# Mutating a nanobody against a DUF3263 domain-containing protein

The target is a DUF3263 domain-containing protein from Nocardioides: MEAITEGLTEFDREILELERQWWKYPAAKESAIRERWDISATRYYQLLNVLIDRPEALEYDPMLVRRLHRVRDARRDRRSQDRALST

The starting nanobody, numbered sequentially along its chain, is: EVQLVESGGGLVQAGESLRLSCAASGSIADAVKLGWYRQPPGKQREGVAAIYIDGDISYAESVKGRFAISKANAKNTVYLQMNSLRPEDTAVYYCKVSNTGGSYWGQGTQVTVSS

Backbone model:
């Protein structure tokens, strides 16, 4: 919890560990998230997005966090392009 | 393993209020999700209200403005304040706690609202 600790919580570290795993199918990842924590994929990515912008996350695993930033940027670009191609 | 015990259910008239409590056998401070669910007679269990680890709160549309979820970390207890109760709110109410170790359910408390 943010108010209790200044570093990463156990949940924060578990999110990052889950992101290190290779997920062949997005649906399998989303199912694991639901089974493990009872949260939606949308909620999960909201939490992840906040987490990877924290300095503590970068300190914990710089290469993972940089990769996750690139993935987020690619999603933003694809979403913008998909919206531009919509009829 | 977290054990959960709900209390505060009962029989009330429409328009009245009830406050449900859910006492946890362990800490809820680091819970990923704290939730109240209900199972109306002859229907599937449905979500009512939830608090997430980031402090965000969600409600089912049918209870917005009438129900309020809260927690007391020091008491390891989750609450559901239910105001302006309607016969349609009649159900067994369940508490659910999800943490890094898993999800845990209480055994439920009956709420019956007569018109």
């Amino acid at each position: 919890m943010e108010a209790i600790t200044e570093g990463l919580t156990e949940f924060d570290r578990e999110i990052l560990e889950l992101e290190r795993q290779w997920w062949k199918y997005p649906a399998a990842k989303e199912s694991a998230i639901r089974e493990r924590w009872d949260i939606s994929a949308t909620r999960y990515y909201q939490l992840l997005n906040v987490l990877i912008d924290r300095p503590e996350a970068l300190e914990y695993d710089p290469m993972l966090v940089r990769r996750l930033h690139r993935v987020r940027d690619a999603r933003r670009d694809r979403r913008s392009q998909d919206r531009a191609l919509s009829t | 393993e977290v054990q959960l015990v709900e209390s505060g259910g009962g029989l009330v008239q429409a328009g009245e209020s009830l406050r449900l409590s859910c006492a946890a056998s362990g800490s809820i401070a680091d819970a990923v999700k704290l939730g109240w669910y209900r199972q109306p007679p002859g229907k599937q269990r449905e979500g009512v209200a939830a608090i997430y680890i980031d402090g965000d709160i969600s409600y089912a549309e049918s209870v917005k403005g009438r129900f309020a979820i809260s927690k007391a970390n020091a008491k390891n207890t989750v609450y559901l304040q239910m105001n302006s109760l309607r016969p349609e709110d009649t159900a067994v109410y369940y508490c659910k706690v999800s943490n890094t170790g898993g999800s845990y359910w209480g055994q439920g408390t009956q709420v019956t609202v007569s018109s």

All structures here are predicted, and every binding outcome is computed from them rather than measured.

## CDR3 and CDR1 around target R36, W37 and D38

Round 1 makes G102L in the binder's CDR3, where the glycine only grazes target R36. Predicted affinity falls. The mutant has no reliable pose from which to read contacts, but the loop may need glycine's flexibility or lack room for leucine.

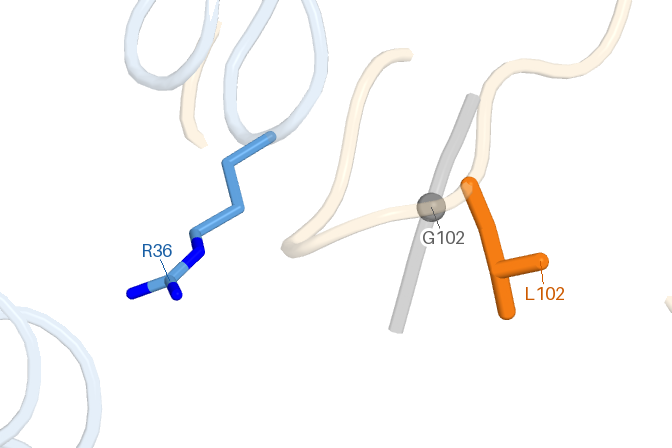
G102L near target R36, with the old side chain in gray, the new one in orange and target residues in blue. Each close-up shows one of several predicted models, with close polar atoms joined by dashes; the text goes by what most predictions agree on, which may be fewer bonds.

In round 2, S98L replaces a CDR3 serine that rests against target W37. The mutation is expected to reduce affinity, and the complex cannot be modelled with confidence. Leucine often pairs well with tryptophan, so the likely problem is space.

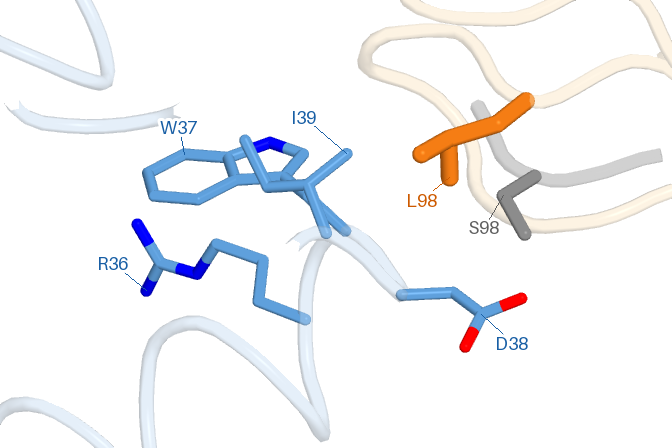
S98L with target R36, W37, D38 and I39.

Round 3 tests K33V in CDR1. The lysine lies against target D38, forming a salt bridge with its side chain and a hydrogen bond with its backbone. Valine comes out behind in the prediction. Its pose is uncertain, but a short hydrocarbon side chain can supply neither polar interaction.

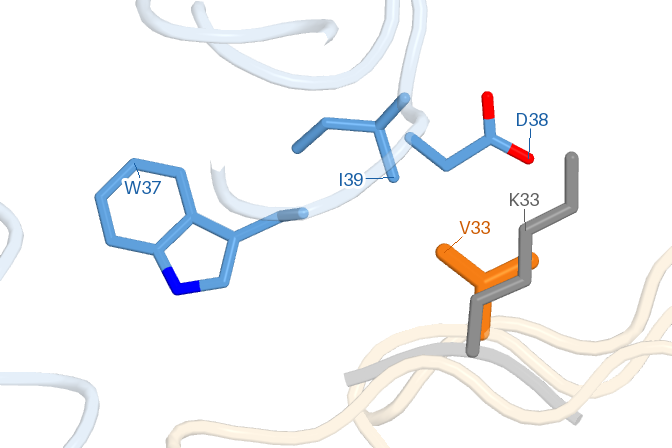
K33V with target W37, D38 and I39.

Round 4 brings N99R to a CDR3 position that only brushes target R36 and W37. Predicted affinity rises, and this design becomes the template, the running best on which further mutations are made. Arginine is just as peripheral as asparagine was, while neighboring binder T100 gains a hydrogen bond to target W37 and loses its packing on F11. The benefit may come from a small shift in the loop, though the contacts do not clearly explain it.

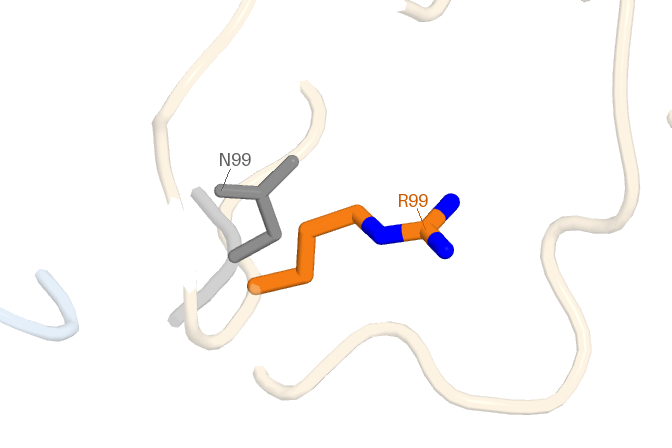
N99R, with no target residue close enough to be drawn.

Round 5, K33G, removes the side chain that pairs with target D38 and, in this template, also sits near the like charge of target R34. Predicted affinity falls sharply, and no dependable pose emerges. Any relief from repulsion seems to be outweighed by losing the D38 interactions, and glycine may also loosen the backbone.

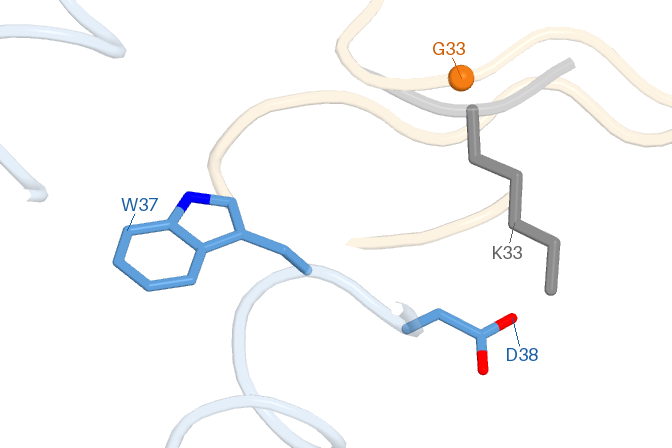
K33G with target W37 and D38.

Next door in CDR1, round 6 makes V32L. The valine nestles among target F11, W37 and I39. Leucine comes out far behind in the prediction, with no convincing placement on the target. Both residues are hydrophobic, which suggests that this patch selects for shape too: leucine is longer and branches farther from the backbone.

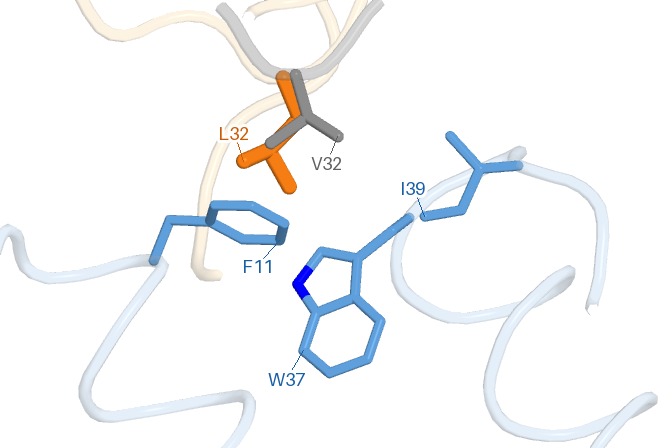
V32L with target F11, W37 and I39.

Round 7 tries R99Q, replacing the arginine that lightly touches target R36 and W37. Glutamine is expected to reduce affinity and leaves the pose unresolved. Arginine is thus favored over two neutral amides, perhaps through a longer-range attraction to acidic target residues, although no direct contact shows this.

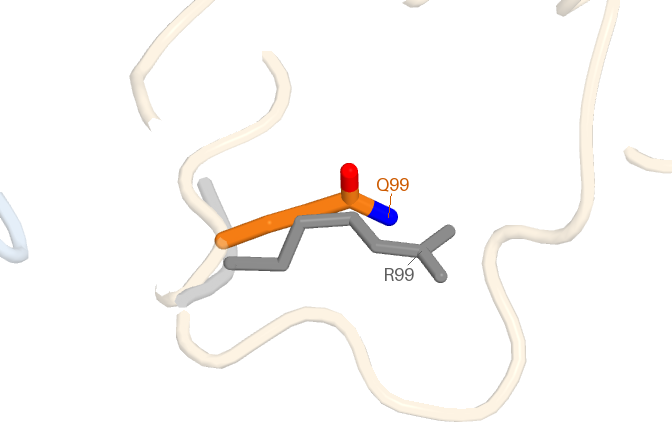
R99Q, with no target residue near enough to appear.

## CDR2 and the CDR3 stem, facing target W37 to R43

Round 8 moves to CDR2 with Y52D, where the tyrosine lies across target I39 and R43. Predicted affinity drops steeply, and the model finds no trustworthy pose. Aspartate could in principle attract the arginine, but it probably cannot replace the broad surface that an aromatic ring offers both residues.

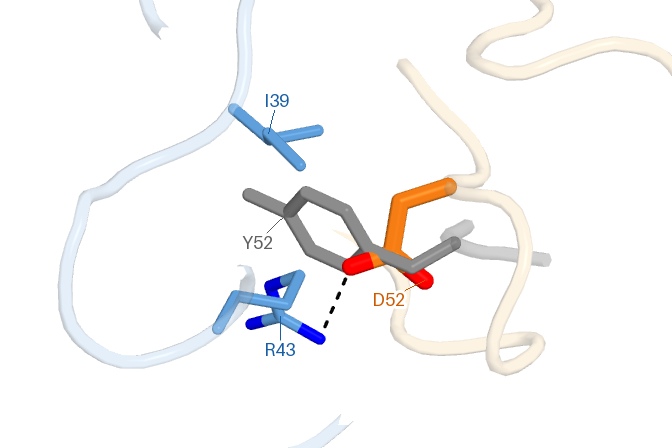
Y52D with target I39 and R43.

In round 9, K96M alters the CDR3 lysine that also forms a salt bridge with target D38. Methionine comes out behind in the prediction, without a well-defined complex. It keeps much of lysine's length and flexibility, so the missing positive charge is the likely cause.

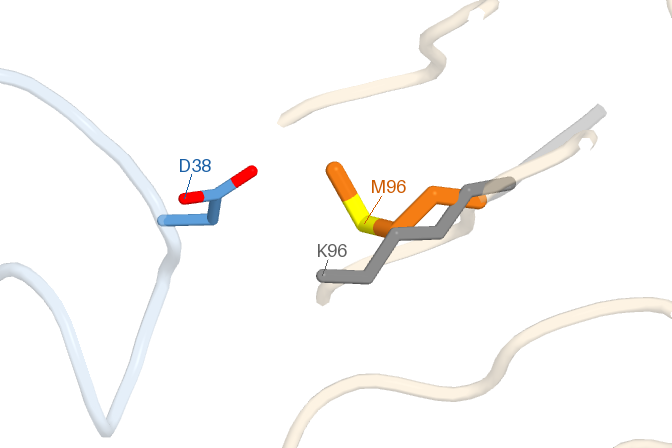
K96M with target D38.

Round 10 makes S98A, at a serine that now only skims target W37 and D38. Predicted affinity is essentially unchanged, and the template keeps its serine. Alanine packs against W37, suggesting that a small side chain suffices here and the hydroxyl adds little at this stage.

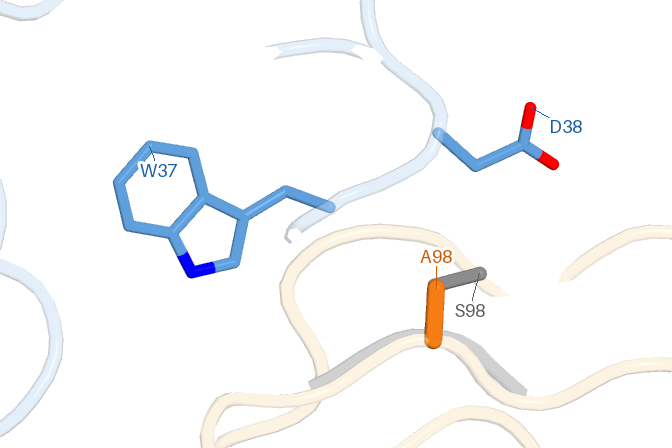
S98A with target W37 and D38.

Round 11 puts a negative charge at the same site beside target W37 and D38, with S98D. This is expected to reduce affinity greatly, and no reliable pose is found. Aspartate is larger than serine and would place its carboxylate near that of D38, probably adding repulsion to crowding.

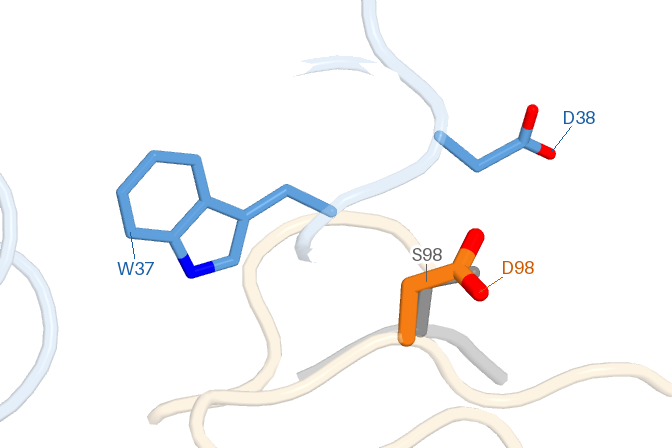
S98D with target W37 and D38.

With S98N, round 12 trades the serine and its light touch on target W37 and D38 for aspartate's neutral counterpart. Predicted affinity falls, though less than with aspartate, and the pose is again uncertain. The series suggests a size limit at position 98, with an extra penalty for negative charge.

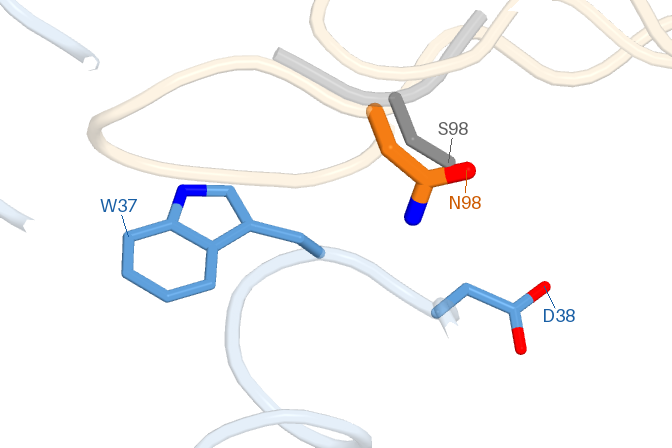
S98N with target W37 and D38.

Round 13 tests Y52R, replacing the ring that covers target I39 and R43. The mutant comes out far behind in the prediction and has no credible pose of its own. Arginine might repel R43, but since the opposite charge also fares badly, loss of aromatic packing is the simpler shared explanation.

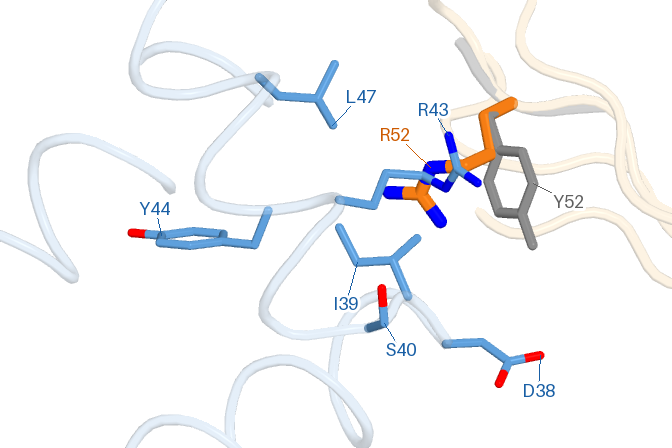
Y52R laid onto the earlier design's pose, with nearby target residues including D38, I39, R43 and L47.

Round 14 introduces D56P in CDR2, where the aspartate makes a salt bridge with target R43. A large fall in predicted affinity follows, with no settled binding arrangement. Proline both removes the charge and constrains the backbone, and either effect could be responsible.

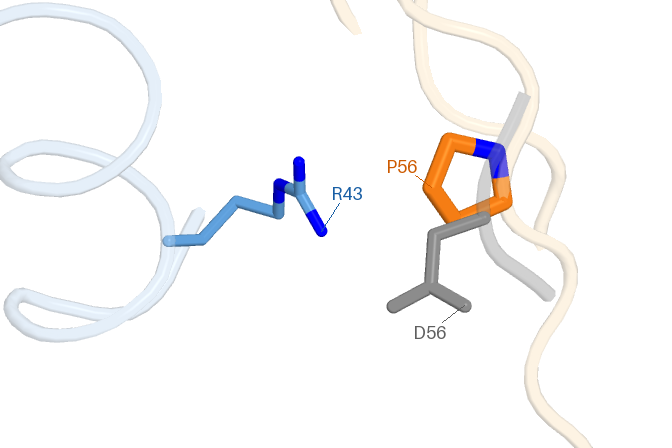
D56P with target R43.

## CDR1 beside target F11, W37 and D38

Round 15, V32T, swaps the valine among target F11, W37 and I39 for a polar residue of similar shape. Predicted affinity falls. Threonine still packs on F11 and W37 and adds a hydrogen bond to the W37 backbone, but it loses I39. Binder S98 gains packing and a hydrogen bond with target D38, while binder K33 and framework Y37 lose their hydrogen bonds to that residue. The new polar contacts apparently do not repay the lost packing and the disturbance around D38.

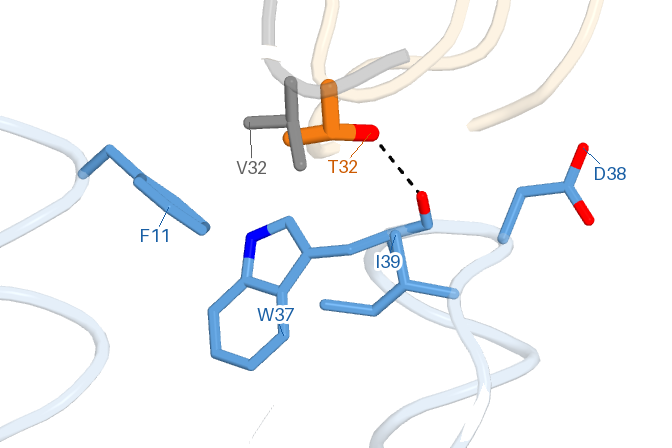
V32T with target F11, W37, D38 and I39.

In round 16, K33N replaces the lysine that engages target D38 and lies near target R34. The mutation is expected to reduce affinity. Asparagine preserves the packing and the hydrogen bond to the D38 backbone and avoids the like-charge pairing with R34, but it makes no salt bridge. Together with valine and glycine, this points to the positive charge as an important part of what K33 provides.

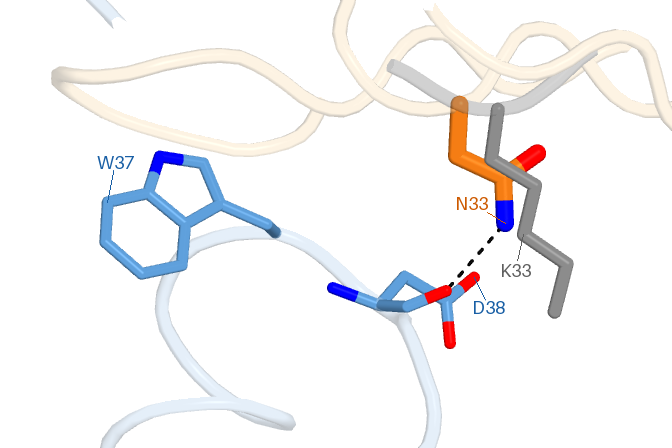
K33N with target W37 and D38.

## CDR3 and CDR2 around target E10, F11, E14 and W37

Round 17 makes G101Y at a CDR3 glycine with no consistent target contact. Predicted affinity rises strongly, and the mutant becomes the template. Tyrosine packs against target E10 and E14 and forms a hydrogen bond with E14, while binder T100 now bonds to target W37 through a backbone hydrogen bond in place of its earlier one. Tyrosine probably suits this helix face because its ring can cover the glutamates' methylene groups while its hydroxyl can satisfy a carboxylate.

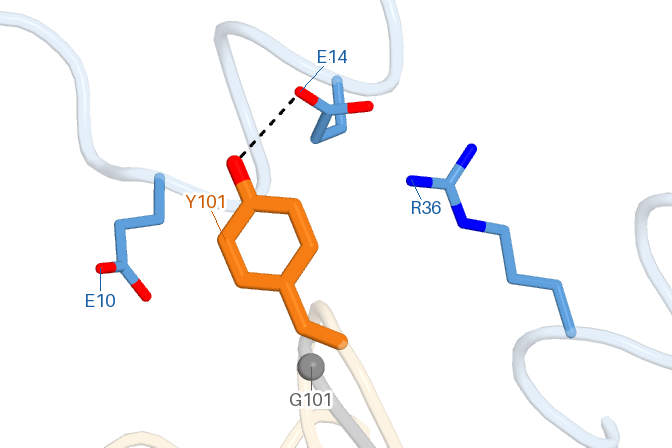
G101Y with target E10, E14 and R36.

Round 18 tests S103L, at another CDR3 residue that makes no lasting contact with the target. Leucine comes out ahead in the prediction and is carried into the template. It packs on target W37, while binder K96 gains packing on target D38 and binder S98 a hydrogen bond to the W37 backbone. Leucine seems to have room to cover the tryptophan from here, unlike at position 98, and may help seat the loop.

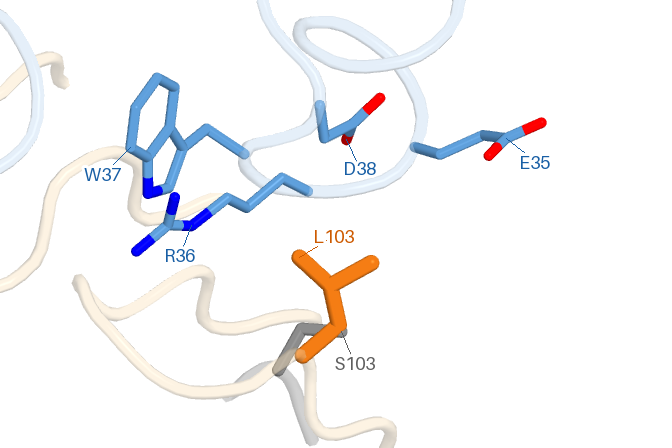
S103L with target E35, R36, W37 and D38.

Round 19 makes I53L in CDR2, where the isoleucine leans on target F11. Predicted affinity falls, so isoleucine stays. Leucine still packs on F11, and binder D54 even gains a salt bridge with target R43. These contacts do not explain the loss, though a subtle difference in fit is possible.

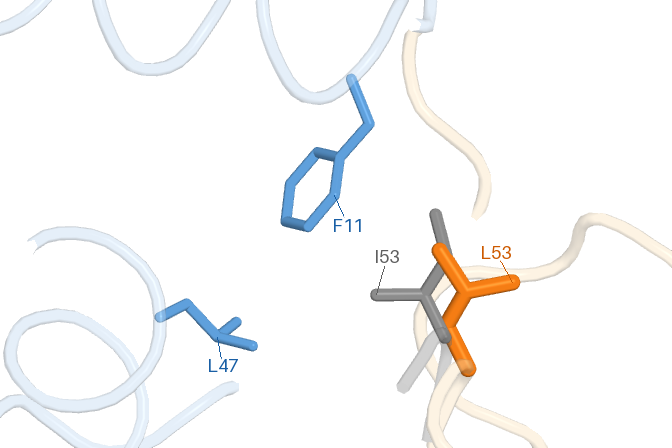
I53L with target F11 and L47.

## The whole interface

The best design overall carries N99R, G101Y and S103L, all in CDR3. Its interface is modelled with confidence, and its predicted affinity is far above that of the starting nanobody.

Its sequence is: EVQLVESGGGLVQAGESLRLSCAASGSIADAVKLGWYRQPPGKQREGVAAIYIDGDISYAESVKGRFAISKANAKNTVYLQMNSLRPEDTAVYYCKVSRTYGLYWGQGTQVTVSS

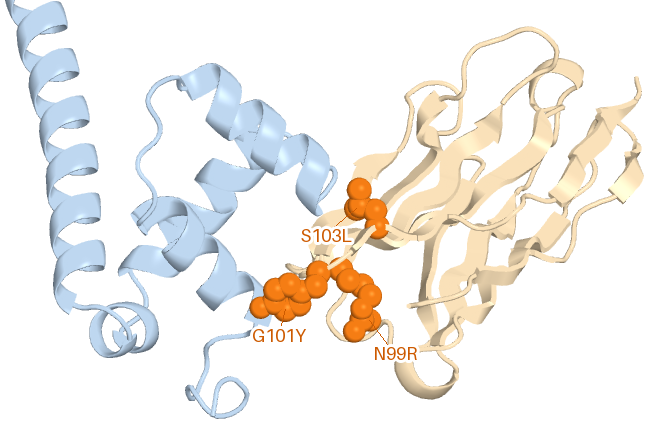
The final complex, with the target in pale blue, the binder in pale orange and the side chains that differ from the start as orange spheres.

The predictions favor closely fitted hydrophobic side chains against target F11, W37 and I39. In the binder, that means valine at 32, isoleucine at 53, leucine at 103 and an aromatic ring at 52 spanning target I39 and R43. They also favor complementary charges: binder K33 and K96 meet target D38, supported by a hydrogen bond from binder Y37, and binder D56 meets target R43.

In CDR3, the modelled preference is for a tyrosine at 101, joining binder T100 against target E10 and E14. Position 98 does best with serine or alanine, and position 99 with arginine, for reasons that remain unclear.

The predictions argue against removing either lysine's charge, putting a charged residue in place of Y52, enlarging V32 or making it polar, and placing bulk or an acid at 98. Leucine at 53 or 102 and proline at 56 are also disfavored. Against this target, they favor keeping the existing core intact and adding contact from CDR3 positions that touch it little or not at all.